Interviewer: The target is a DUF192 domain-containing protein from Methylomonas sp.: MNIRFIRIIHSLVFLLNAPASYPDNLLKPGVISFTNDLTLHVEIADTQELREFGLMQRTTLENNAGMLFVYPDEDVRGVWMKNTLLALDVLFLSETGKIVSMLQNLQPCKQSPCSIYSSHQKAQFMLEVNAGFIARHTIKLGQDVMLDYQHTMP

The starting antibody Fv, numbered sequentially along each chain, is: VH: QVQLVESGGGVVQPGRSLRLSCAASGFTFDQFDMHWVRQAPGKGLEWVAIIKFLGRPAYYADSVKGRFTISRDNSKNTLHLQMNSLRAEDTAIYYCARDRFPEHGEFSSWIMAVWGQGTTVTVSS VL: QSVLTQPPSVSEAPRQRVTISCSGSSSNIGSQSVNWYQQFPGKAPKLLIYYNSKRPSGVSDRFSGSKSGTSASLAISGLQSEDEAYYYCAARDYRLKAGVFGGGTKLTVL

Co-folded model of the target and the binder:
């Protein structure tokens, strides 16, 4: 029996002792460090299926938490808020961790048709956080961030 | 009812040009990435090109790079393939295909969920 | 020249089970989801399996897919004569920035 996708697995993973490796279908933890000493604790969506589900159905998200979407290459990205219950801010990052695009205060969409939002720039990562994060922390376009996350290893 | 209808195929001589069209109906066209896929007689499927929902960027198979141009007109719900410098190996049925729209995050899943019936291009002298 | 490798044909008796293999690399099957298409002669392809193992609405549960490493498999149980078709595996190849297909497998129900 493979360990299935468990969206809340990391609520108790604030402990110092992370596993040596994660099963392929679990959301892995990661850390995002901004140049102003701001740190986010993120869940990693690095498979096509995990990225497509995203933060759907979540009713809460801690202000120092988020989800990092990891793509295998740089491309123009899109997002919509279908089945998403939280208002979100979105940061699109280049392959080097530079913020190339930002979307603020995307609202939940519960009824079709949902709006589609584009990065308009090529990005390799997308970071989703609670709405208000960009304004609260004065996040700027072109700012660099450090990404620290583990690959899935058997 | 979701439909994709290709047109513009025909018989042409090598070195000539041809423009294919795909008329889309039954869905919100400007929300989906679109593909062209071809199949030479008696052969398997070969991916040709993708164009993103905004009309850019586009990506091409190496076999057609520099000769083919994919484009779209979102106001008319049409997809196009301009084929220049045609060669005998371009002889195929050309299919228009709609990418699956993801639930959240990535728009392109490279899953061709809806296909047209195809239009035939024959390149011969 | 297909990027993904499939056997050119498979055959099996009615009501039996058959599997169709698909072999790729780390830049496609190894890192990306595998999809399967069914094509009857003279018809357009039809999506049969996506995300390795998911079935679109209207596809029988006799069809199942799986993936391990850089290989994938389509299984068809309870074979019926109407299952005779060509079957293609497909994936994105992120290095090529392209969709890639297997060469196709002709299924014959004996």
């Amino acid at each position: 029996m493979n360990i299935r996708f468990i969206r809340i697995i990391h609520s108790l993973v604030f402990l110092l002792n992370a596993p040596a490796s994660y099963p392929d279908n679990l959301l892995k933890p990661g850390v995002i460090s901004f140049t102003n000493d701001l740190t986010l604790h993120v869940e990693i969506a690095d498979t096509q299926e995990l990225r497509e589900f995203g933060l759907m159905q979540r009713t809460t998200l801690e202000n120092n938490a988020g989800m990092l979407f990891v793509y295998p290459d740089e491309d123009v990205r899109g997002v919509w808020m279908k089945n998403t219950l939280l208002a979100l801010d979105v940061l699109f990052l280049s392959e080097t961790g530079k913020i190339v695009s930002m979307l603020q205060n995307l609202q939940p969409c519960k009824q079709s048709p949902c709006s589609i939002y584009s990065s308009h720039q090529k990005a390799q990562f997308m970071l989703e956080v609670n709405a208000g994060f960009i304004a609260r922390h004065t996040i700027k376009l072109g700012q660099d961030v450090m990404l620290d996350y583990q690959h899935t290893m058997p | 009812q979701v439909q994709l209808v290709e047109s513009g195929g025909g018989v042409v001589q090598p070195g000539r040009s041809l423009r294919l069209s795909c008329a889309a109906s039954g869905f919100t066209f400007d929300q989906f990435d679109m593909h062209w896929v071809r199949q030479a007689p008696g052969k398997g499927l070969e991916w040709v090109a993708i164009i993103k929902f905004l009309g850019r960027p586009a990506y091409y198979a190496d076999s057609v790079k520099g000769r083919f141009t994919i484009s779209r007109d979102n106001s008319k719900n049409t997809l196009h393939l301009q084929m220049n410098s045609l060669r005998a190996e371009d002889t195929a049925i050309y299919y228009c295909a709609r990418d699956r729209f993801p639930e959240h995050g990535e728009f392109s899943s490279w899953i061709m969920a809806v296909w047209g019936q195809g239009t035939t291009v024959t390149v011969s002298s | 020249q297909s990027v993904l490798t499939q056997p050119p044909s498979v055959s099996e008796a009615p009501r039996q089970r058959v599997t169709i293999s698909c072999s790729g690399s780390s830049s496609n099957i190894g890192s990306q989801s595998v999809n399967w298409y069914q094509q009857f002669p003279g018809k357009a392809p039809k999506l049969l399996i996506y995300y390795n193992s998911k079935r679109p609405s209207g596809v029988s549960d006799r069809f199942s897919g799986s993936k391990s490493g850089t290989s994938a498999s389509l299984a068809i149980s309870g074979l019926q004569s109407e299952d005779e078709a060509y079957y293609y595996c497909a994936a994105r190849d992120y290095r090529l920035k392209a969709g890639v297909f297997g060469g196709g497998t002709k299924l014959t129900v004996l």

Designer: All structures here are computed, and every gain, loss or tie in binding is a prediction, not a measurement.

Interviewer: With H: and L: marking the antibody's heavy and light chains, and target residues unprefixed, what do H:Glu103 to Ala and H:Gly105 to Arg do?

Designer: Predicted affinity decreases. In CDR-H3, H:Glu103 forms a salt bridge with Lys82 and backbone hydrogen bonds to Glu52 and Trp80, all lost with alanine. Arginine reaches much further than glycine, packing against Phe69 and Met126 and pairing with Glu128, but neighbouring H:Phe101 loses its packing. The new contacts apparently cannot offset the disturbed loop.

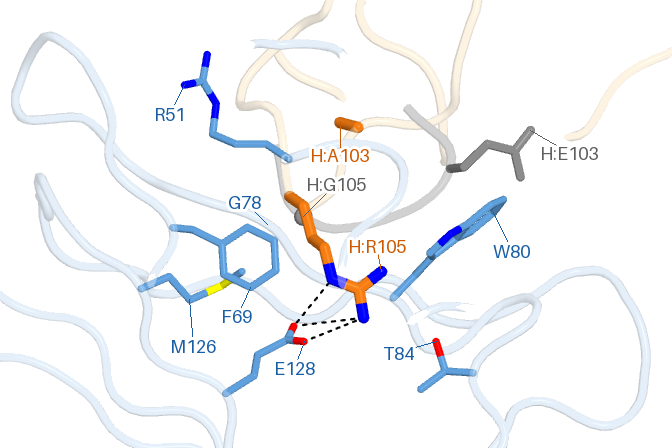
H:Gly105 to Arg and H:Glu103 to Ala near Trp80 and Glu128, with old side chains gray, new ones orange and target residues blue. Throughout, dashed lines are the polar contacts of just the one model drawn; the description keeps to bonds found in a majority of the models.

Interviewer: What about H:Tyr59 to Gly with H:Arg100 to Val?

Designer: Predicted affinity decreases sharply, and the mutant has no reliable pose. In the parent, H:Tyr59 of CDR-H2 hydrogen-bonds to Asp75, while H:Arg100 of CDR-H3 pairs with Glu52. Neither replacement can serve an acidic partner that way, so either could be responsible.

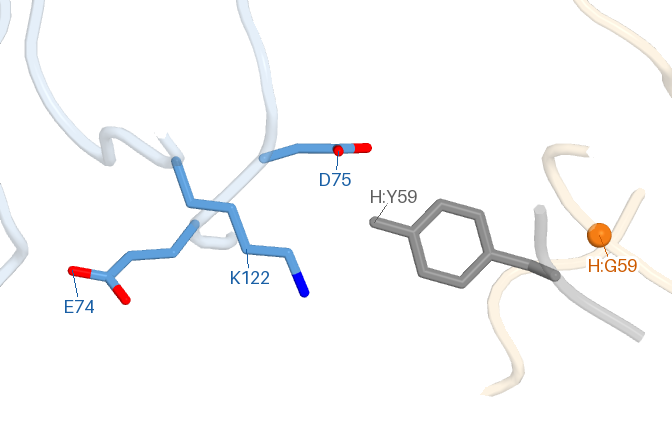
H:Tyr59 to Gly, with Glu74, Asp75 and Lys122.

Interviewer: And H:Leu54 to Arg with H:Arg56 to Gln?

Designer: There is a decrease in predicted affinity. Both original CDR-H2 residues only graze the target around His120. The new arginine hydrogen-bonds to the Ile116 backbone, and glutamine makes no lasting contact. CDR-H3 meanwhile trades backbone hydrogen bonds to Trp80 and Glu52 for other contacts, so the cost may be indirect.

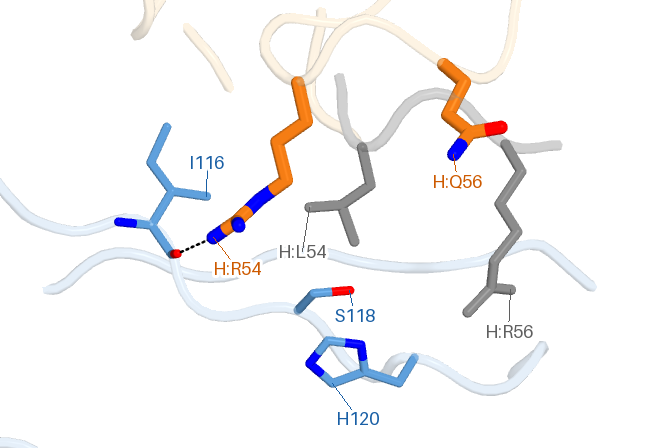
H:Leu54 to Arg and H:Arg56 to Gln, with Ile116, Ser118 and His120.

Interviewer: How do H:Glu106 to Val and H:Phe107 to Lys fare?

Designer: Predicted affinity is essentially unchanged. Valine gives up the salt bridge to Arg51 but packs against Arg51 and Phe69. Lysine keeps phenylalanine's packing on Gly78 and Ile116, presumably through its hydrocarbon stem, and adds a backbone hydrogen bond to Gly78. Other CDR-H3 bonds to Trp80 and Lys82 disappear, so gains and losses seem to cancel. The parent stays.

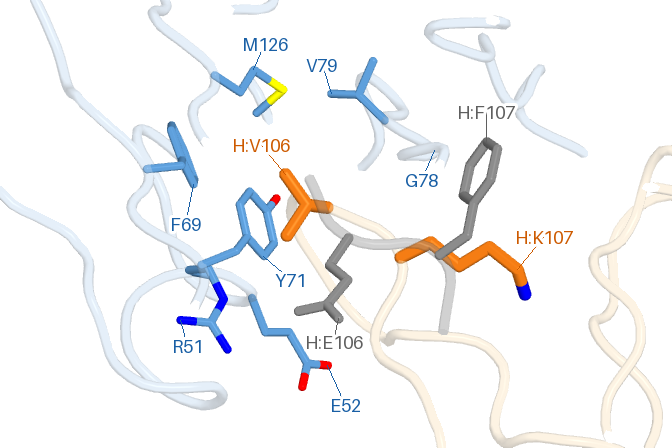
H:Glu106 to Val and H:Phe107 to Lys near Arg51 and Gly78, with the old binder overlaid on the new pose.

Interviewer: Take H:Arg100 to Tyr with L:Lys97 to Leu.

Designer: This brings a large decrease in predicted affinity, with no dependable placement. The parent's H:Arg100 pairs with Glu52, and L:Lys97 in CDR-L3 pairs with Asp73 and hydrogen-bonds to the Glu74 backbone. Removing both positive charges probably leaves those acidic patches poorly matched.

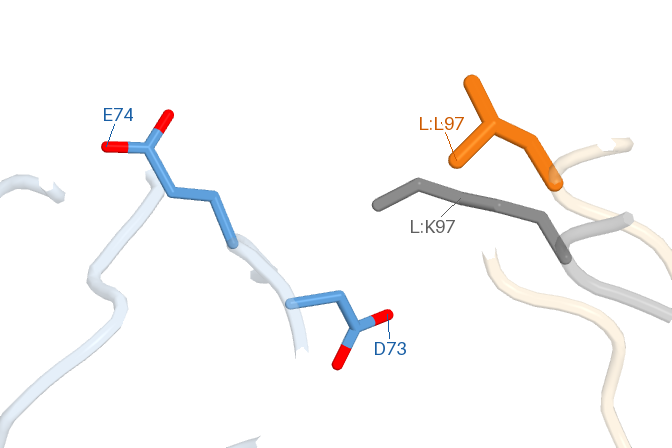
L:Lys97 to Leu, with Asp73 and Glu74.

Interviewer: What happens with H:Leu54 to Ser and L:Gln32 to Lys?

Designer: Predicted affinity decreases, and the pose is uncertain. H:Leu54 only brushes Ser118 and His120, and L:Gln32 in CDR-L1 only brushes Pro72. Such light contacts don't explain the result.

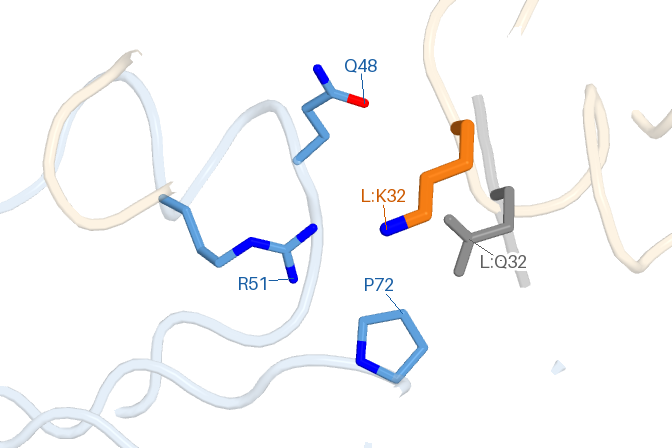
L:Gln32 to Lys, with Gln48, Arg51 and Pro72.

Interviewer: And H:Phe53 to Asn with L:Tyr51 to Ile?

Designer: Predicted affinity increases, making this mutant the parent. In CDR-H2, asparagine gives up phenylalanine's packing on Ile116, which H:Pro102 now touches. In CDR-L2, isoleucine loses tyrosine's hydrogen bond to Glu52 and rests against Gln48 and Glu49 on the target's helix. H:His104 and H:Gly105 gain backbone hydrogen bonds to Trp80 and Arg51, respectively, although others are lost. Smaller side chains may let CDR-H3 settle better, but neither substitution can be credited alone.

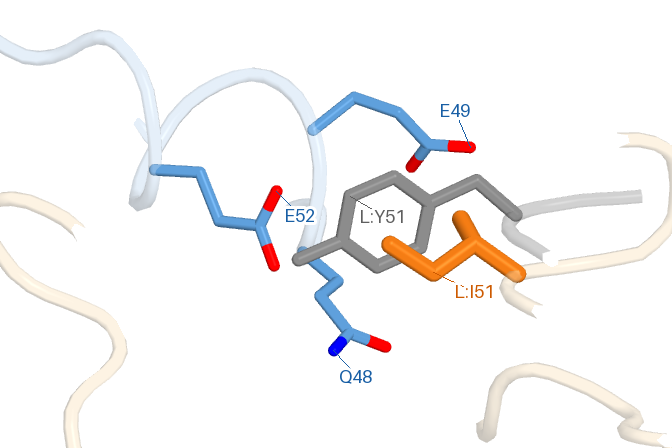
L:Tyr51 to Ile, with Gln48, Glu49 and Glu52.

Interviewer: How about H:Tyr59 to Leu with H:Gly105 to Gln?

Designer: Predicted affinity decreases steeply, leaving no trustworthy pose. Leucine cannot make tyrosine's hydrogen bond to Asp75. H:Gly105 bonds through its backbone to Arg51 and Tyr71, and a side chain might disrupt that close fit. Each position has now featured in two losing mutants, always with a second substitution.

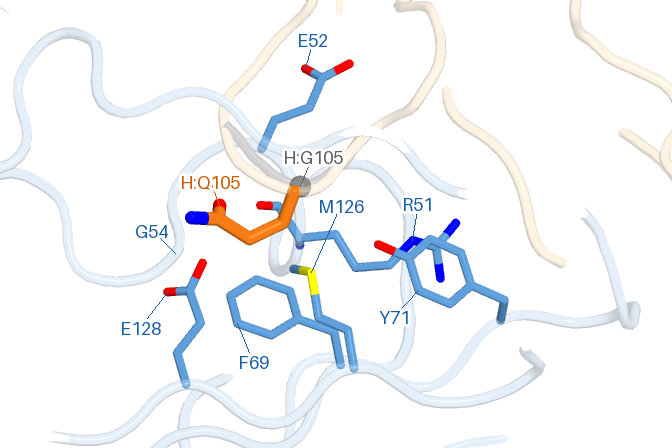
H:Gly105 to Gln, with Arg51, Tyr71 and Glu128.

Interviewer: What comes of H:His104 to Phe and L:Arg92 to Tyr?

Designer: Again predicted affinity decreases greatly, without a reliable pose. H:His104 nestles among Met56, Phe69 and Val79, hydrogen-bonding to Thr84, Glu128 and the Trp80 backbone. Phenylalanine offers a ring but no polar ring atoms. Tyrosine also removes the charge with which L:Arg92 pairs with Asp73 and Asp75. Both losses plausibly matter.

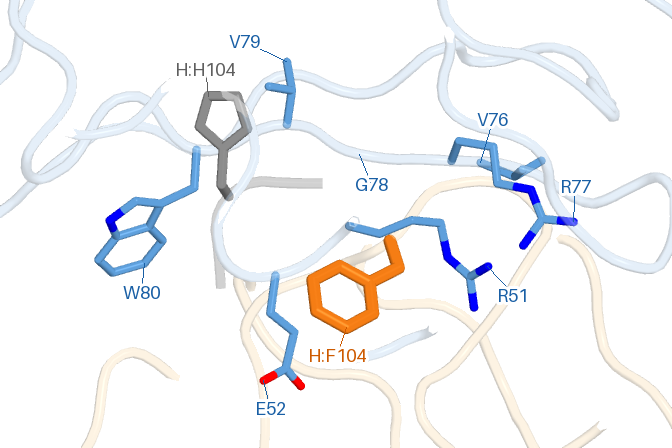
H:His104 to Phe near Glu52, Val79 and Trp80, with the mutant overlaid on the parent's pose.

Interviewer: And H:Glu106 to Trp with H:Phe107 to Met?

Designer: The decrease in predicted affinity is large, and the placement doubtful. H:Glu106 lies against the helix and pairs with Arg51, while H:Phe107 covers Gly78 and Ile116. Valine and lysine were tolerated here together, so tryptophan's bulk is a likelier cause than the lost salt bridge, though methionine isn't cleared.

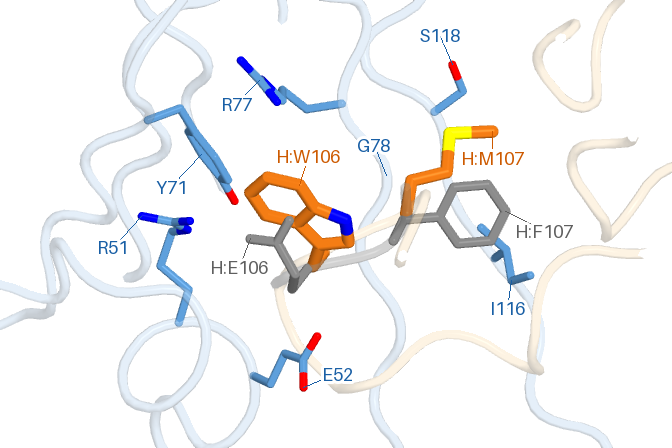
H:Glu106 to Trp and H:Phe107 to Met, with Arg51, Gly78 and Ile116.

Interviewer: What do H:Arg56 to Thr and L:Lys54 to Pro give?

Designer: Predicted affinity decreases markedly, with no credible pose. The parent's contacts explain little, since H:Arg56 has no stable partner and L:Lys54 only skims Glu49 and Glu52. Proline might distort CDR-L2, and it removes a positive charge near those glutamates.

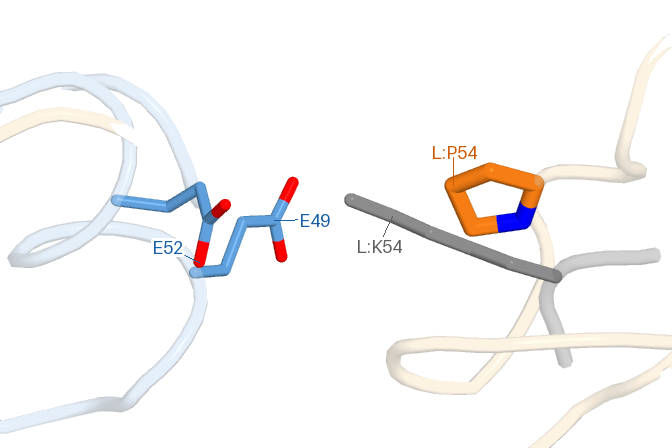
L:Lys54 to Pro, with Glu49 and Glu52.

Interviewer: Consider H:Phe107 to Leu with L:Gln32 to Asn.

Designer: Here predicted affinity increases, and both substitutions carry forward. Leucine keeps the packing on Gly78 and Ile116 and adds Val79, suggesting that a branched aliphatic side chain fits these strands well. Asparagine, like glutamine, hardly meets Pro72. H:His104 gains a backbone hydrogen bond to Glu52, while L:Ile51 slips off Glu49. The visible gains lie in CDR-H3, but the substitutions aren't tested separately.

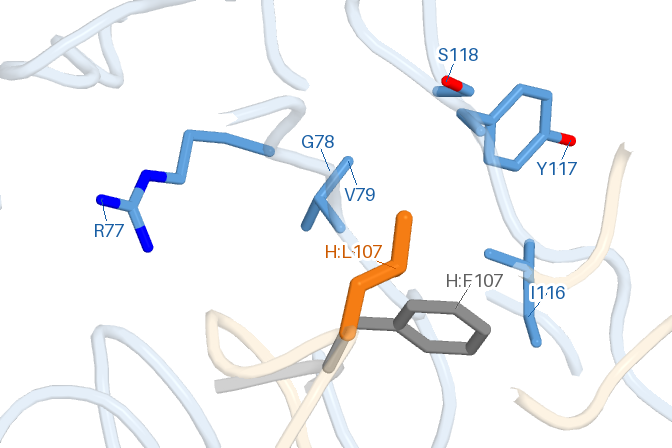
H:Phe107 to Leu, with Gly78, Val79 and Ile116.

Interviewer: What about H:Arg100 to Lys with L:Tyr94 to Ser?

Designer: An increase in predicted affinity makes this the new parent. Lysine preserves the salt bridge to Glu52, which valine and tyrosine could not supply. In CDR-L3, serine gives up tyrosine's packing on Pro72 but hydrogen-bonds to Asp73, a natural partner for a small hydroxyl side chain. L:Lys54 also gains a salt bridge to Glu52. Better pairing with these acids may account for the gain.

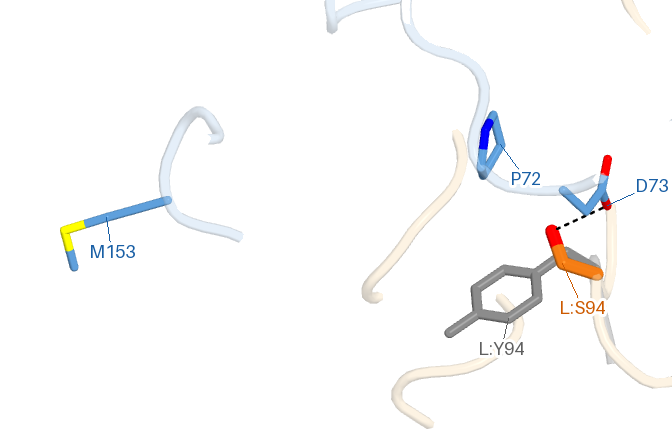
L:Tyr94 to Ser, with Pro72 and Asp73.

Interviewer: And H:His104 to Ser with L:Ile51 to Tyr?

Designer: Predicted affinity decreases heavily, and no pose is convincing. Serine is probably too short to fill histidine's pocket and reach both Thr84 and Glu128. Tyrosine replaces the isoleucine resting on Gln48, but the starting design accommodated it, so suspicion falls mainly on losing histidine.

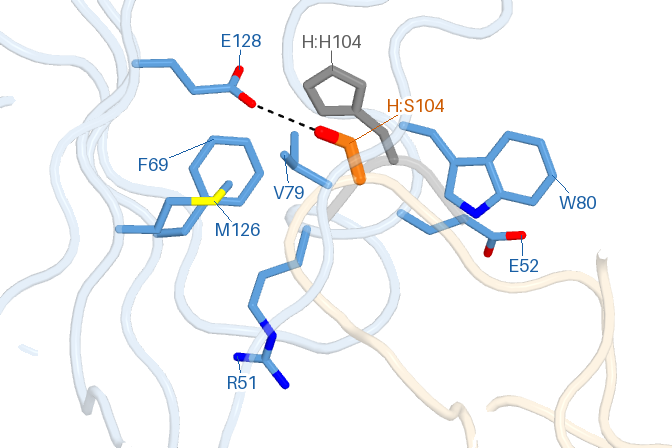
H:His104 to Ser, with Phe69, Val79, Trp80 and Glu128.

Interviewer: How do H:Glu103 to Arg and H:Ser109 to Asn turn out?

Designer: Predicted affinity decreases substantially, with an unreliable pose. H:Glu103 packs against Glu52 despite their like charges, so arginine might seem attractive, and H:Ser109 scarcely reaches Gln48. The contacts don't explain this. Alanine at H:103 also belonged to a losing pair, so glutamate may help shape the loop.

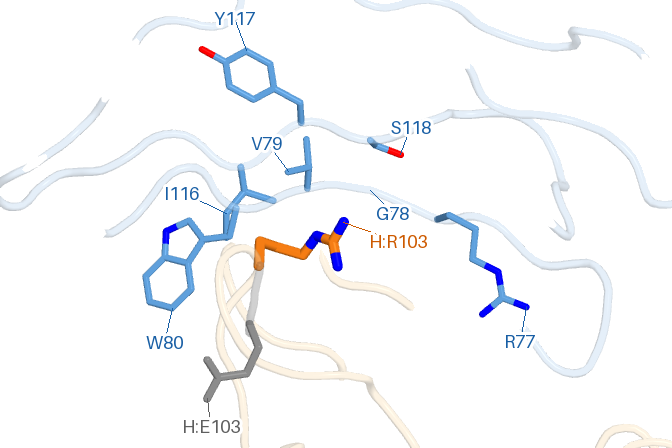
H:Glu103 to Arg near Trp80 and Ile116, with the mutant overlaid on the parent's pose.

Interviewer: Which design is best overall?

Designer: The one combining H:Phe53 to Asn, H:Arg100 to Lys, H:Phe107 to Leu, L:Gln32 to Asn, L:Tyr51 to Ile and L:Tyr94 to Ser. Its predicted affinity is far above the start's, and its interface is modelled with confidence.

Its sequence is: VH: QVQLVESGGGVVQPGRSLRLSCAASGFTFDQFDMHWVRQAPGKGLEWVAIIKNLGRPAYYADSVKGRFTISRDNSKNTLHLQMNSLRAEDTAIYYCARDKFPEHGELSSWIMAVWGQGTTVTVSS VL: QSVLTQPPSVSEAPRQRVTISCSGSSSNIGSNSVNWYQQFPGKAPKLLIYINSKRPSGVSDRFSGSKSGTSASLAISGLQSEDEAYYYCAARDSRLKAGVFGGGTKLTVL

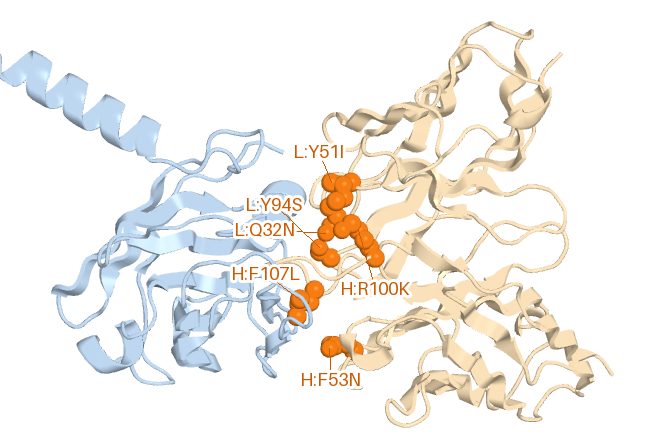
The whole final complex, with the target pale blue, the binder pale orange and side chains that differ from the start as orange spheres.

Interviewer: So what does this target want from a binder?

Designer: The predictions favor a CDR-H3 fitted closely between the target's helix and strands. H:His104 appears central, combining packing with hydrogen bonds to Thr84 and Glu128. Beside it, they favor glycine at H:105 and leucine at H:107 against Gly78, Val79 and Ile116.

Around that core, they favor positive or hydrogen-bonding partners for the target's acids: H:Lys100 and L:Lys54 at Glu52, H:Lys52 and H:Tyr59 at Asp75, and L:Arg92, L:Ser94 and L:Lys97 along Asp73 and Glu74. Smaller residues replace aromatics at H:53, H:107, L:51 and L:94 in the improved mutants.

They disfavor replacing H:His104 or H:Glu103, adding bulk at H:105 or H:106, and stripping away the charges facing acidic patches. Because every mutant carries two substitutions, each single-position preference remains an inference.